Substitutions in a minibinder against Protein ApaG

An arginine stands out at this site on Protein ApaG from Sphingosinicellaceae, a positive charge on a strand that it shares with a tryptophan, amid a surface rich in valines and glycines. The binder was a helical protein of 81 residues. Every structure and outcome below was computed, with effects on binding predicted from modelled interfaces rather than measured.

Target sequence: MPGLFSAVATTEGISVRVQPRYAADQSDPANGHWVWHYHIRVENGSGMEVQLIDRHWIITDGHGVRKDVMGEGVVGEQPVIAPGGSYDYVSGCPLATPMGYMVGRFGMVDGGGRRFEVAIPGFDLLSPDAKGAAN

Starting binder sequence: NDDDEELERELQEILPDIFIVLFDAMPELAVRLFRKFIELLRRARNPRERIAAIRETIREIFSKVPPKLAKQIIEFVKRQR

In the starting model, the binder's first helix brought Asp24 to that arginine, the target's Arg55, and laid Ile20 and Phe23 against the target's Pro94. The second helix reached the target's Gln26, Asp28, His33 and Val35, while the fourth ran along the target from Lys67 to Glu72. Each mutant was made from, and compared with, the best design up to that point, called the parent sequence.

1. F23W was predicted to bind far worse than the parent sequence. The binder's Phe23, in the first helix, had rested against the target's Val35, Gly92 and Pro94, and made a backbone hydrogen bond to Ser91. With tryptophan there, the binder could not be placed on the target with any confidence. A glycine leaves room for a flat ring to lie close to a strand, and the larger indole may have overfilled that space, although there was no reliable structure to confirm it. Phe23 stayed.

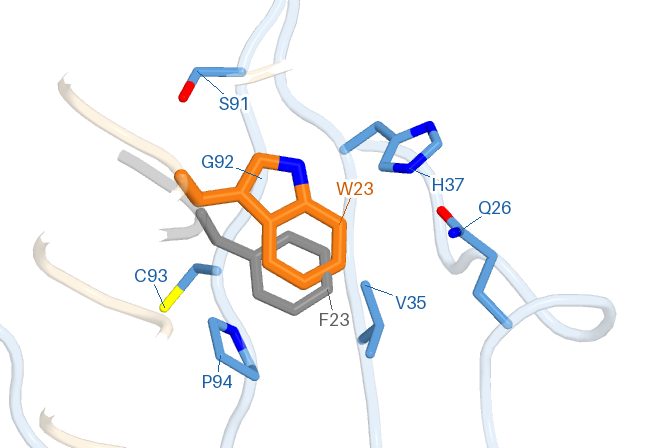
The binder's F23W beside target Val35, His37, Gly92 and Pro94, with the old side chain in gray, the new one in orange and the target's residues in blue. Each close-up shows one of several predicted models, with close polar atoms joined by dashes; the description keeps to bonds found in a majority of the models.

2. R35K+Q72E greatly strengthened predicted binding to the target. In the binder's second helix, Arg35 had only grazed the target's Asp25 and Gln26, and the lysine made no lasting contact. In the fourth helix, Gln72 had hydrogen-bonded to the backbone of the target's Met70, whereas the glutamate formed a salt bridge with the target's Arg55. Glutamate has about the reach of glutamine but adds a negative charge, so this new pairing was the likelier source of the gain, though neither substitution was tested alone. Both entered the parent sequence.

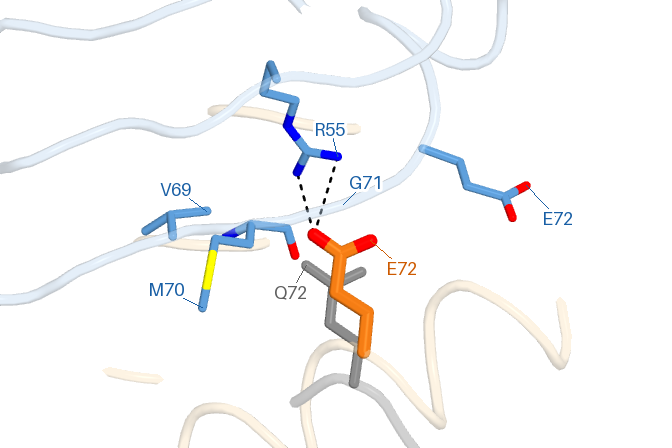
The binder's Q72E with target Arg55, Val69 and Met70.

3. M26A+V31S was computed to be an improvement on the parent sequence. The binder's position 26, in a loop, had no steady contact with the target as either methionine or alanine. At position 31 in the second helix, valine had leaned on the target's Gln26, and serine hydrogen-bonded to it instead. A small hydroxyl is a reasonable partner for an amide, but the alanine could also have helped by influencing the loop, so the credit could not be divided. Both substitutions were carried forward.

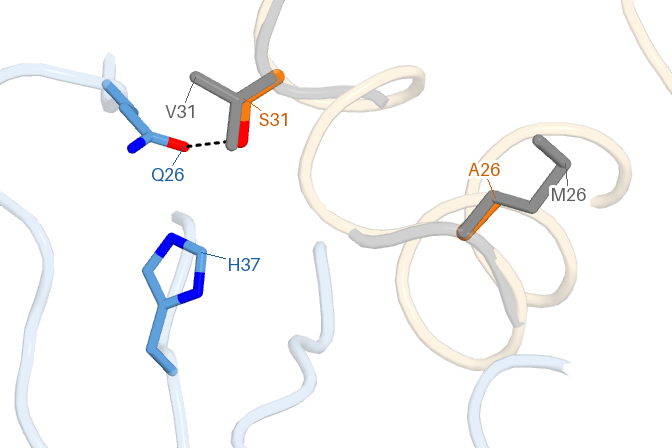
The binder's V31S and M26A, with target Gln26 and His37.

4. Carrying S31V+E72R, the binder was severely impaired in predicted binding. The restored Val31 gave up the hydrogen bond and only brushed the target's Gln26 and His37. The binder's Arg72 reached the backbone of the target's Met70, but put a positive charge near Arg55 where the salt bridge had been. The first helix changed too: Asp24 lost its hydrogen bonds to the target's Tyr38 and Trp57, and Phe23 lost a backbone hydrogen bond to Gly92. Charge repulsion may have shifted the binder, and new contacts from its Gln12, Phe19 and Ile20 did not compensate. The parent sequence was kept.

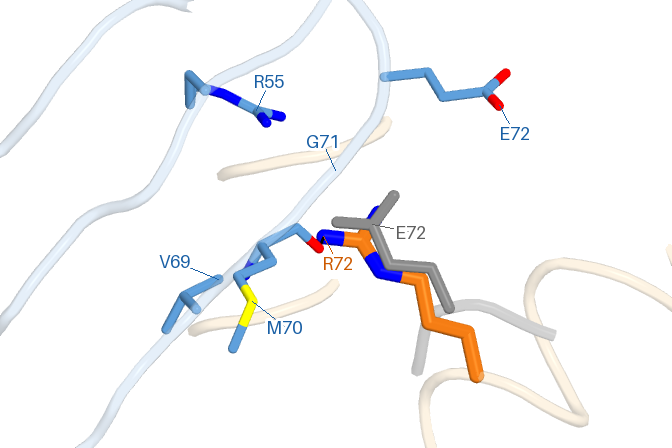
The binder's E72R with target Arg55 and Met70.

5. A25G+Q80E came out far below the parent sequence in predicted binding. The binder's Ala25, in the first helix, had lightly touched the target's Arg55, Val75, Gly76 and Ser91, and glycine retained only the faint contacts with Val75 and Gly76. Position 80, in the fourth helix, lay against the target's Lys67 as either glutamine or glutamate, with no salt bridge appearing. These small differences did not explain so large a loss, though glycine's tendency to destabilize helices may have contributed. Neither substitution was retained.

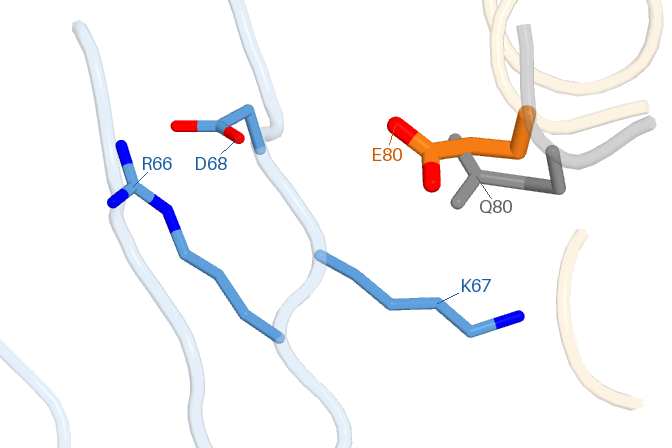
The binder's Q80E beside target Arg66, Lys67 and Asp68.

6. I38L+E72R sharply weakened modelled binding to the target. In the binder's second helix, Ile38 had sat against the target's Asp28 and His33, while leucine left His33 and lay along Gln26, Ser27 and Asp28. The binder's Arg72 again faced the like charge of the target's Arg55, and the same hydrogen bonds from Phe23 and Asp24 disappeared as in mutant 4, despite some fresh packing elsewhere. Seeing the same disturbance with a different partner substitution pointed toward the arginine and left the effect of leucine uncertain. The mutant was set aside.

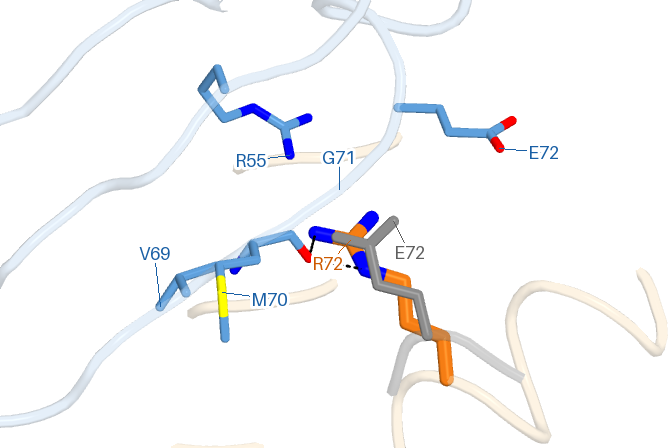
The binder's E72R near target Arg55, Val69 and Met70.

7. D24A was a large predicted regression from the parent sequence. From the first helix, the binder's Asp24 had formed a salt bridge with the target's Arg55 and hydrogen bonds with Tyr38 and Trp57. Alanine kept only a backbone hydrogen bond to Ser91. The main-chain bonds from binder positions 23 and 24 to the target's Gly92 also went, while Ile20 picked up contact with Val69. As a lone substitution, this was direct evidence for the aspartate, whose carboxylate probably both satisfied the surrounding donors and held the helix close to the strand. Asp24 remained.

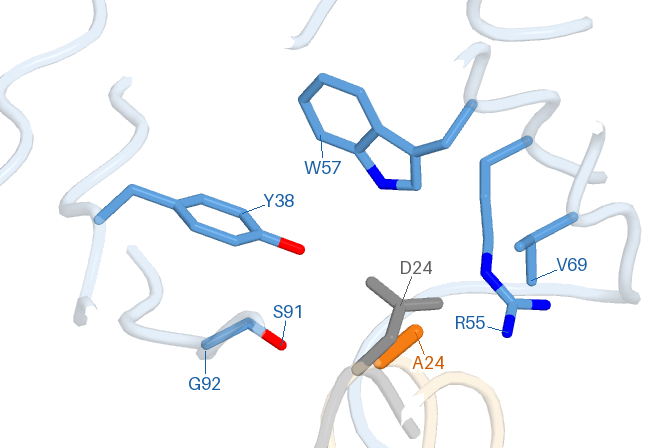
The binder's D24A with target Tyr38, Arg55, Trp57, Ser91 and Gly92.

8. With S31Q+E72F, the binder was expected to bind much more weakly than the parent sequence. Its Gln31 traded serine's hydrogen bond to the target's Gln26 for packing on that residue and a hydrogen bond to His37. Its Phe72 settled on the target's Met70 but could offer Arg55 no countercharge, and the binder's Phe76 lost touch with the target's Asp68. The missing salt bridge was a plausible cause, although the longer side chain at position 31 may have added to the cost. The parent sequence stood.

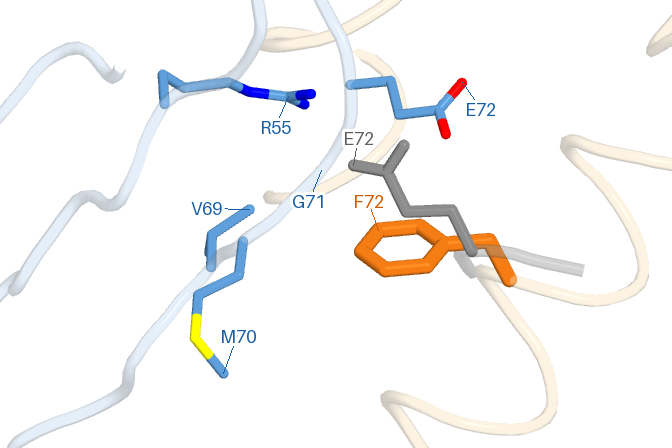
The binder's E72F beside target Arg55, Val69 and Met70.

9. For I20W+A25I, the predicted binding was far poorer than that of the parent sequence. The binder's Ile20 had packed against the target's Pro94, and Ala25 had just skimmed the surface around Arg55 and Val75. The mutant yielded no trustworthy model of the complex, so its contacts could not be read. Both substitutions added bulk to the first helix near the central Phe23 and Asp24, and either might have kept it from seating. Both were discarded.

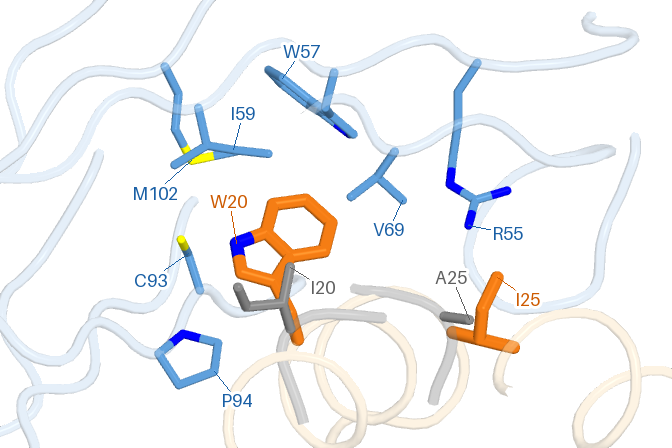
The binder's I20W and A25I, with target Arg55, Trp57, Ile59, Val69 and Pro94.

10. A25S+F76W greatly reduced predicted affinity for the target. The binder's Ser25 turned alanine's light contact with the target's Arg55 into a hydrogen bond. In the fourth helix, Trp76 covered the target's Lys67, Asp68 and Val69 as phenylalanine had, but the binder's Gln80 no longer met Lys67. The contacts hardly accounted for the size of the drop. The larger ring may have displaced the end of the helix, or serine may have suited the first helix less well than alanine. An added hydrogen bond did not guarantee a better design, and neither substitution was kept.

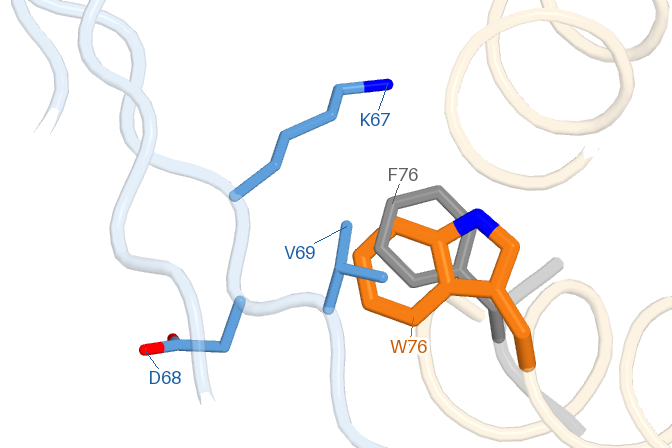
The binder's F76W against target Lys67, Asp68 and Val69.

11. F34Y marked a step down from the parent sequence in computed binding. The binder's Phe34, in the second helix, had nestled against the target's His33 and Val35. Tyrosine preserved that packing and added a hydrogen bond to His33, so no lost contact explained the result. A hydroxyl must give up water when it enters an interface, and the new bond perhaps failed to repay that cost. Phe34 was retained.

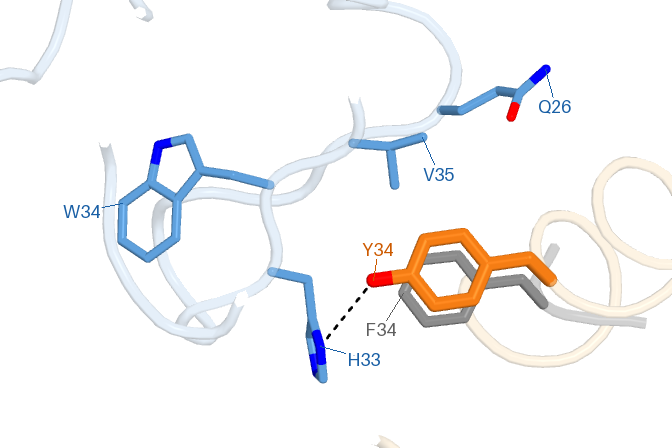
The binder's F34Y with target His33 and Val35.

12. Carrying R42N+F76H, the binder was predicted to be heavily impaired. Arg42, in its second helix, had formed a salt bridge with the target's Asp28, whereas the short, neutral asparagine barely reached Asn31. The binder's His76 hydrogen-bonded to the backbone of the target's Asp68 but gave up phenylalanine's packing from Lys67 to Val69, and Gln80 also came away from Lys67. The binder's Ile20 gained contacts with the target's Ile59, Lys67 and Val69, evidently too little to make up the difference. Either the lost charge pair or the lost nonpolar cover could have been responsible. The parent sequence was unchanged.

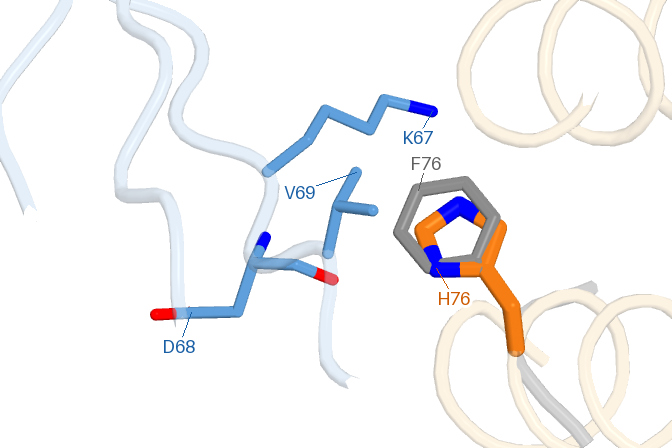
The binder's F76H with target Lys67, Asp68 and Val69.

13. E72R+F76H was modelled as binding far worse than the parent sequence. Both fourth-helix residues hydrogen-bonded to the target's backbone, Arg72 at Met70 and His76 at Asp68, but the salt bridge to Arg55 and the phenylalanine packing were gone. Although some packing appeared elsewhere, the binder's Asp24 again let go of the target's Tyr38 and Trp57, and Phe23 lost its bond to Gly92. This pattern had now accompanied E72R with three different partners, suggesting that a positive charge beside Arg55 unsettled the centre of the interface. Neither substitution went forward.

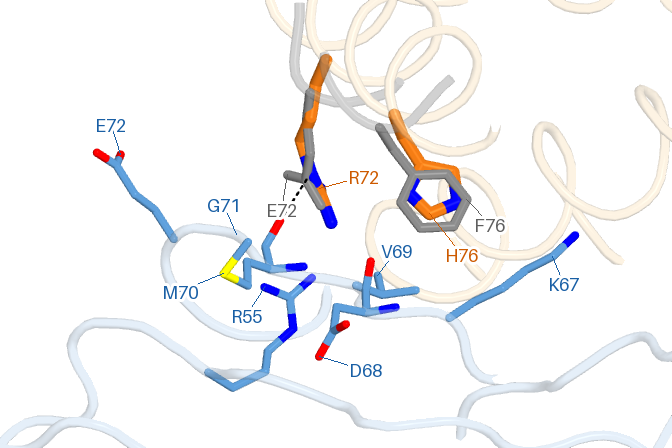
The binder's E72R and F76H, with target Arg55, Lys67, Asp68, Val69 and Met70.

14. P16L strengthened predicted binding to the target. The binder's Pro16, in the first helix, had made no consistent contact with the target. Leucine reached the target's Pro94 and Leu95, and the binder's Phe23 gained packing on His37. The longer nonpolar side chain probably extended the hydrophobic patch that Ile20 and Phe23 already covered. Removing a proline, which cannot donate a backbone hydrogen bond, may also have steadied the helix. Leu16 joined the parent sequence.

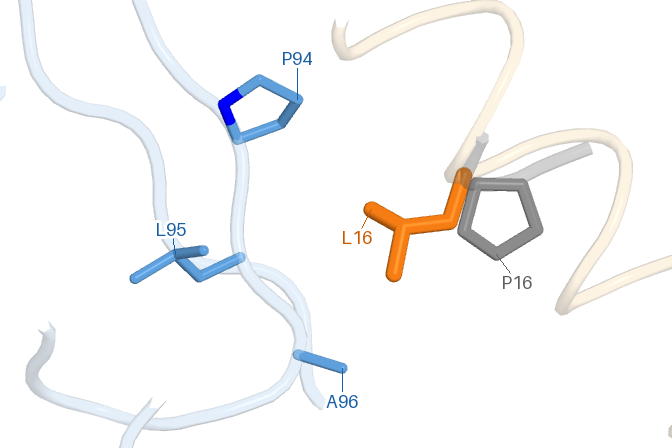
The binder's P16L beside target Pro94, Leu95 and Ala96.

15. R9K+S31I made essentially no predicted difference relative to the parent sequence. The binder's position 9, in the first helix, had no lasting contact with the target as arginine or lysine. Its Ile31 replaced serine's hydrogen bond to the target's Gln26 with packing on Gln26 and His37. That bond therefore seemed dispensable when a side chain made enough contact in its place, a caution against reading mutant 3 as a demand for polarity. With nothing gained, Arg9 and Ser31 stayed.

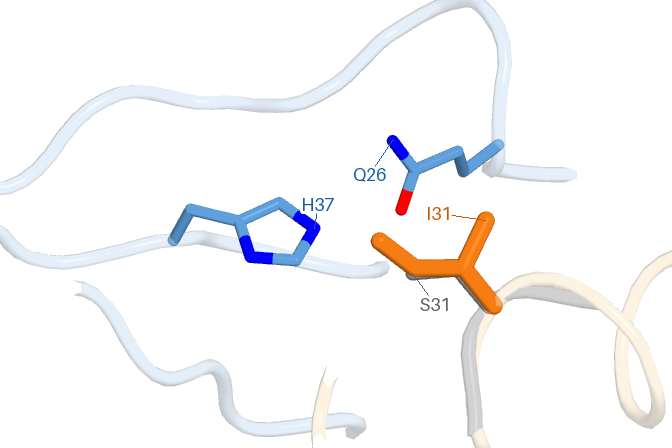
The binder's S31I with target Gln26 and His37.

16. With E72F+Q80I, the binder's expected affinity was lower than that of the parent sequence. Its Phe72 lay on the target's Val69 and Met70 instead of pairing with Arg55, and Ile80 touched Lys67 much as glutamine had. The target's Asp68 lost both packing from the binder's Phe76 and a hydrogen bond from Arg79 to its backbone. The decline was milder than in mutant 8, though the partner substitution and the parent sequence both differed. In each case, nonpolar contact at position 72 appeared to be a poor trade for the salt bridge. The mutant was not adopted.

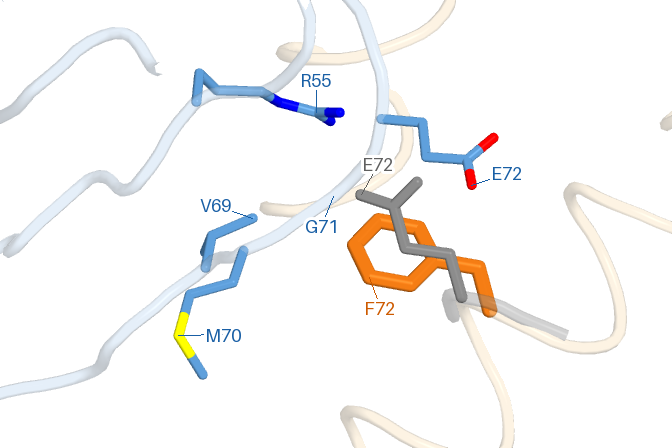
The binder's E72F with target Arg55, Val69 and Met70.

The best design overall was mutant 14, which differed from the start by P16L+M26A+V31S+R35K+Q72E. It was predicted to bind far better than the starting binder, and its interface was modelled with confidence.

Final binder sequence: NDDDEELERELQEILLDIFIVLFDAAPELASRLFKKFIELLRRARNPRERIAAIRETIREIFSKVPPKLAKEIIEFVKRQR

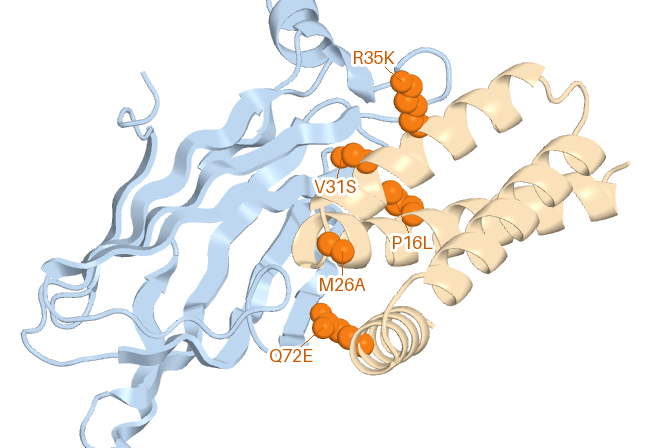
The whole final complex, with the target in pale blue, the binder in pale orange and the side chains that differ from the start as orange spheres.

Above all, the predictions favored negative charge around the target's Arg55. The binder's Asp24 supplied it while also hydrogen-bonding to the target's Tyr38 and Trp57, and the binder's Glu72 added to it from the fourth helix. Alanine at position 24 fared badly, as did every mutant with arginine or phenylalanine at position 72.

Around that centre, the predictions favored nonpolar side chains of the right size: the binder's Leu16, Ile20 and Phe23 over the target's Pro94, Phe34 against His33 and Val35, and Phe76 along Lys67 to Val69. At the edges, the best design kept salt bridges from the binder's Asp17, Arg42 and Lys68 to the target's Lys67, Asp28 and Glu72, respectively, though none was tested alone. Binder position 31 accepted serine or isoleucine.

The clearest things to avoid, in these models, were removing the carboxylate at binder position 24, enlarging Phe23 to tryptophan and adding a hydroxyl to Phe34. On the weaker evidence of paired substitutions, the predictions also argued against a positive charge facing the target's Arg55, tryptophan at binder position 20, and the replacements tried for the binder's Ala25 and Phe76.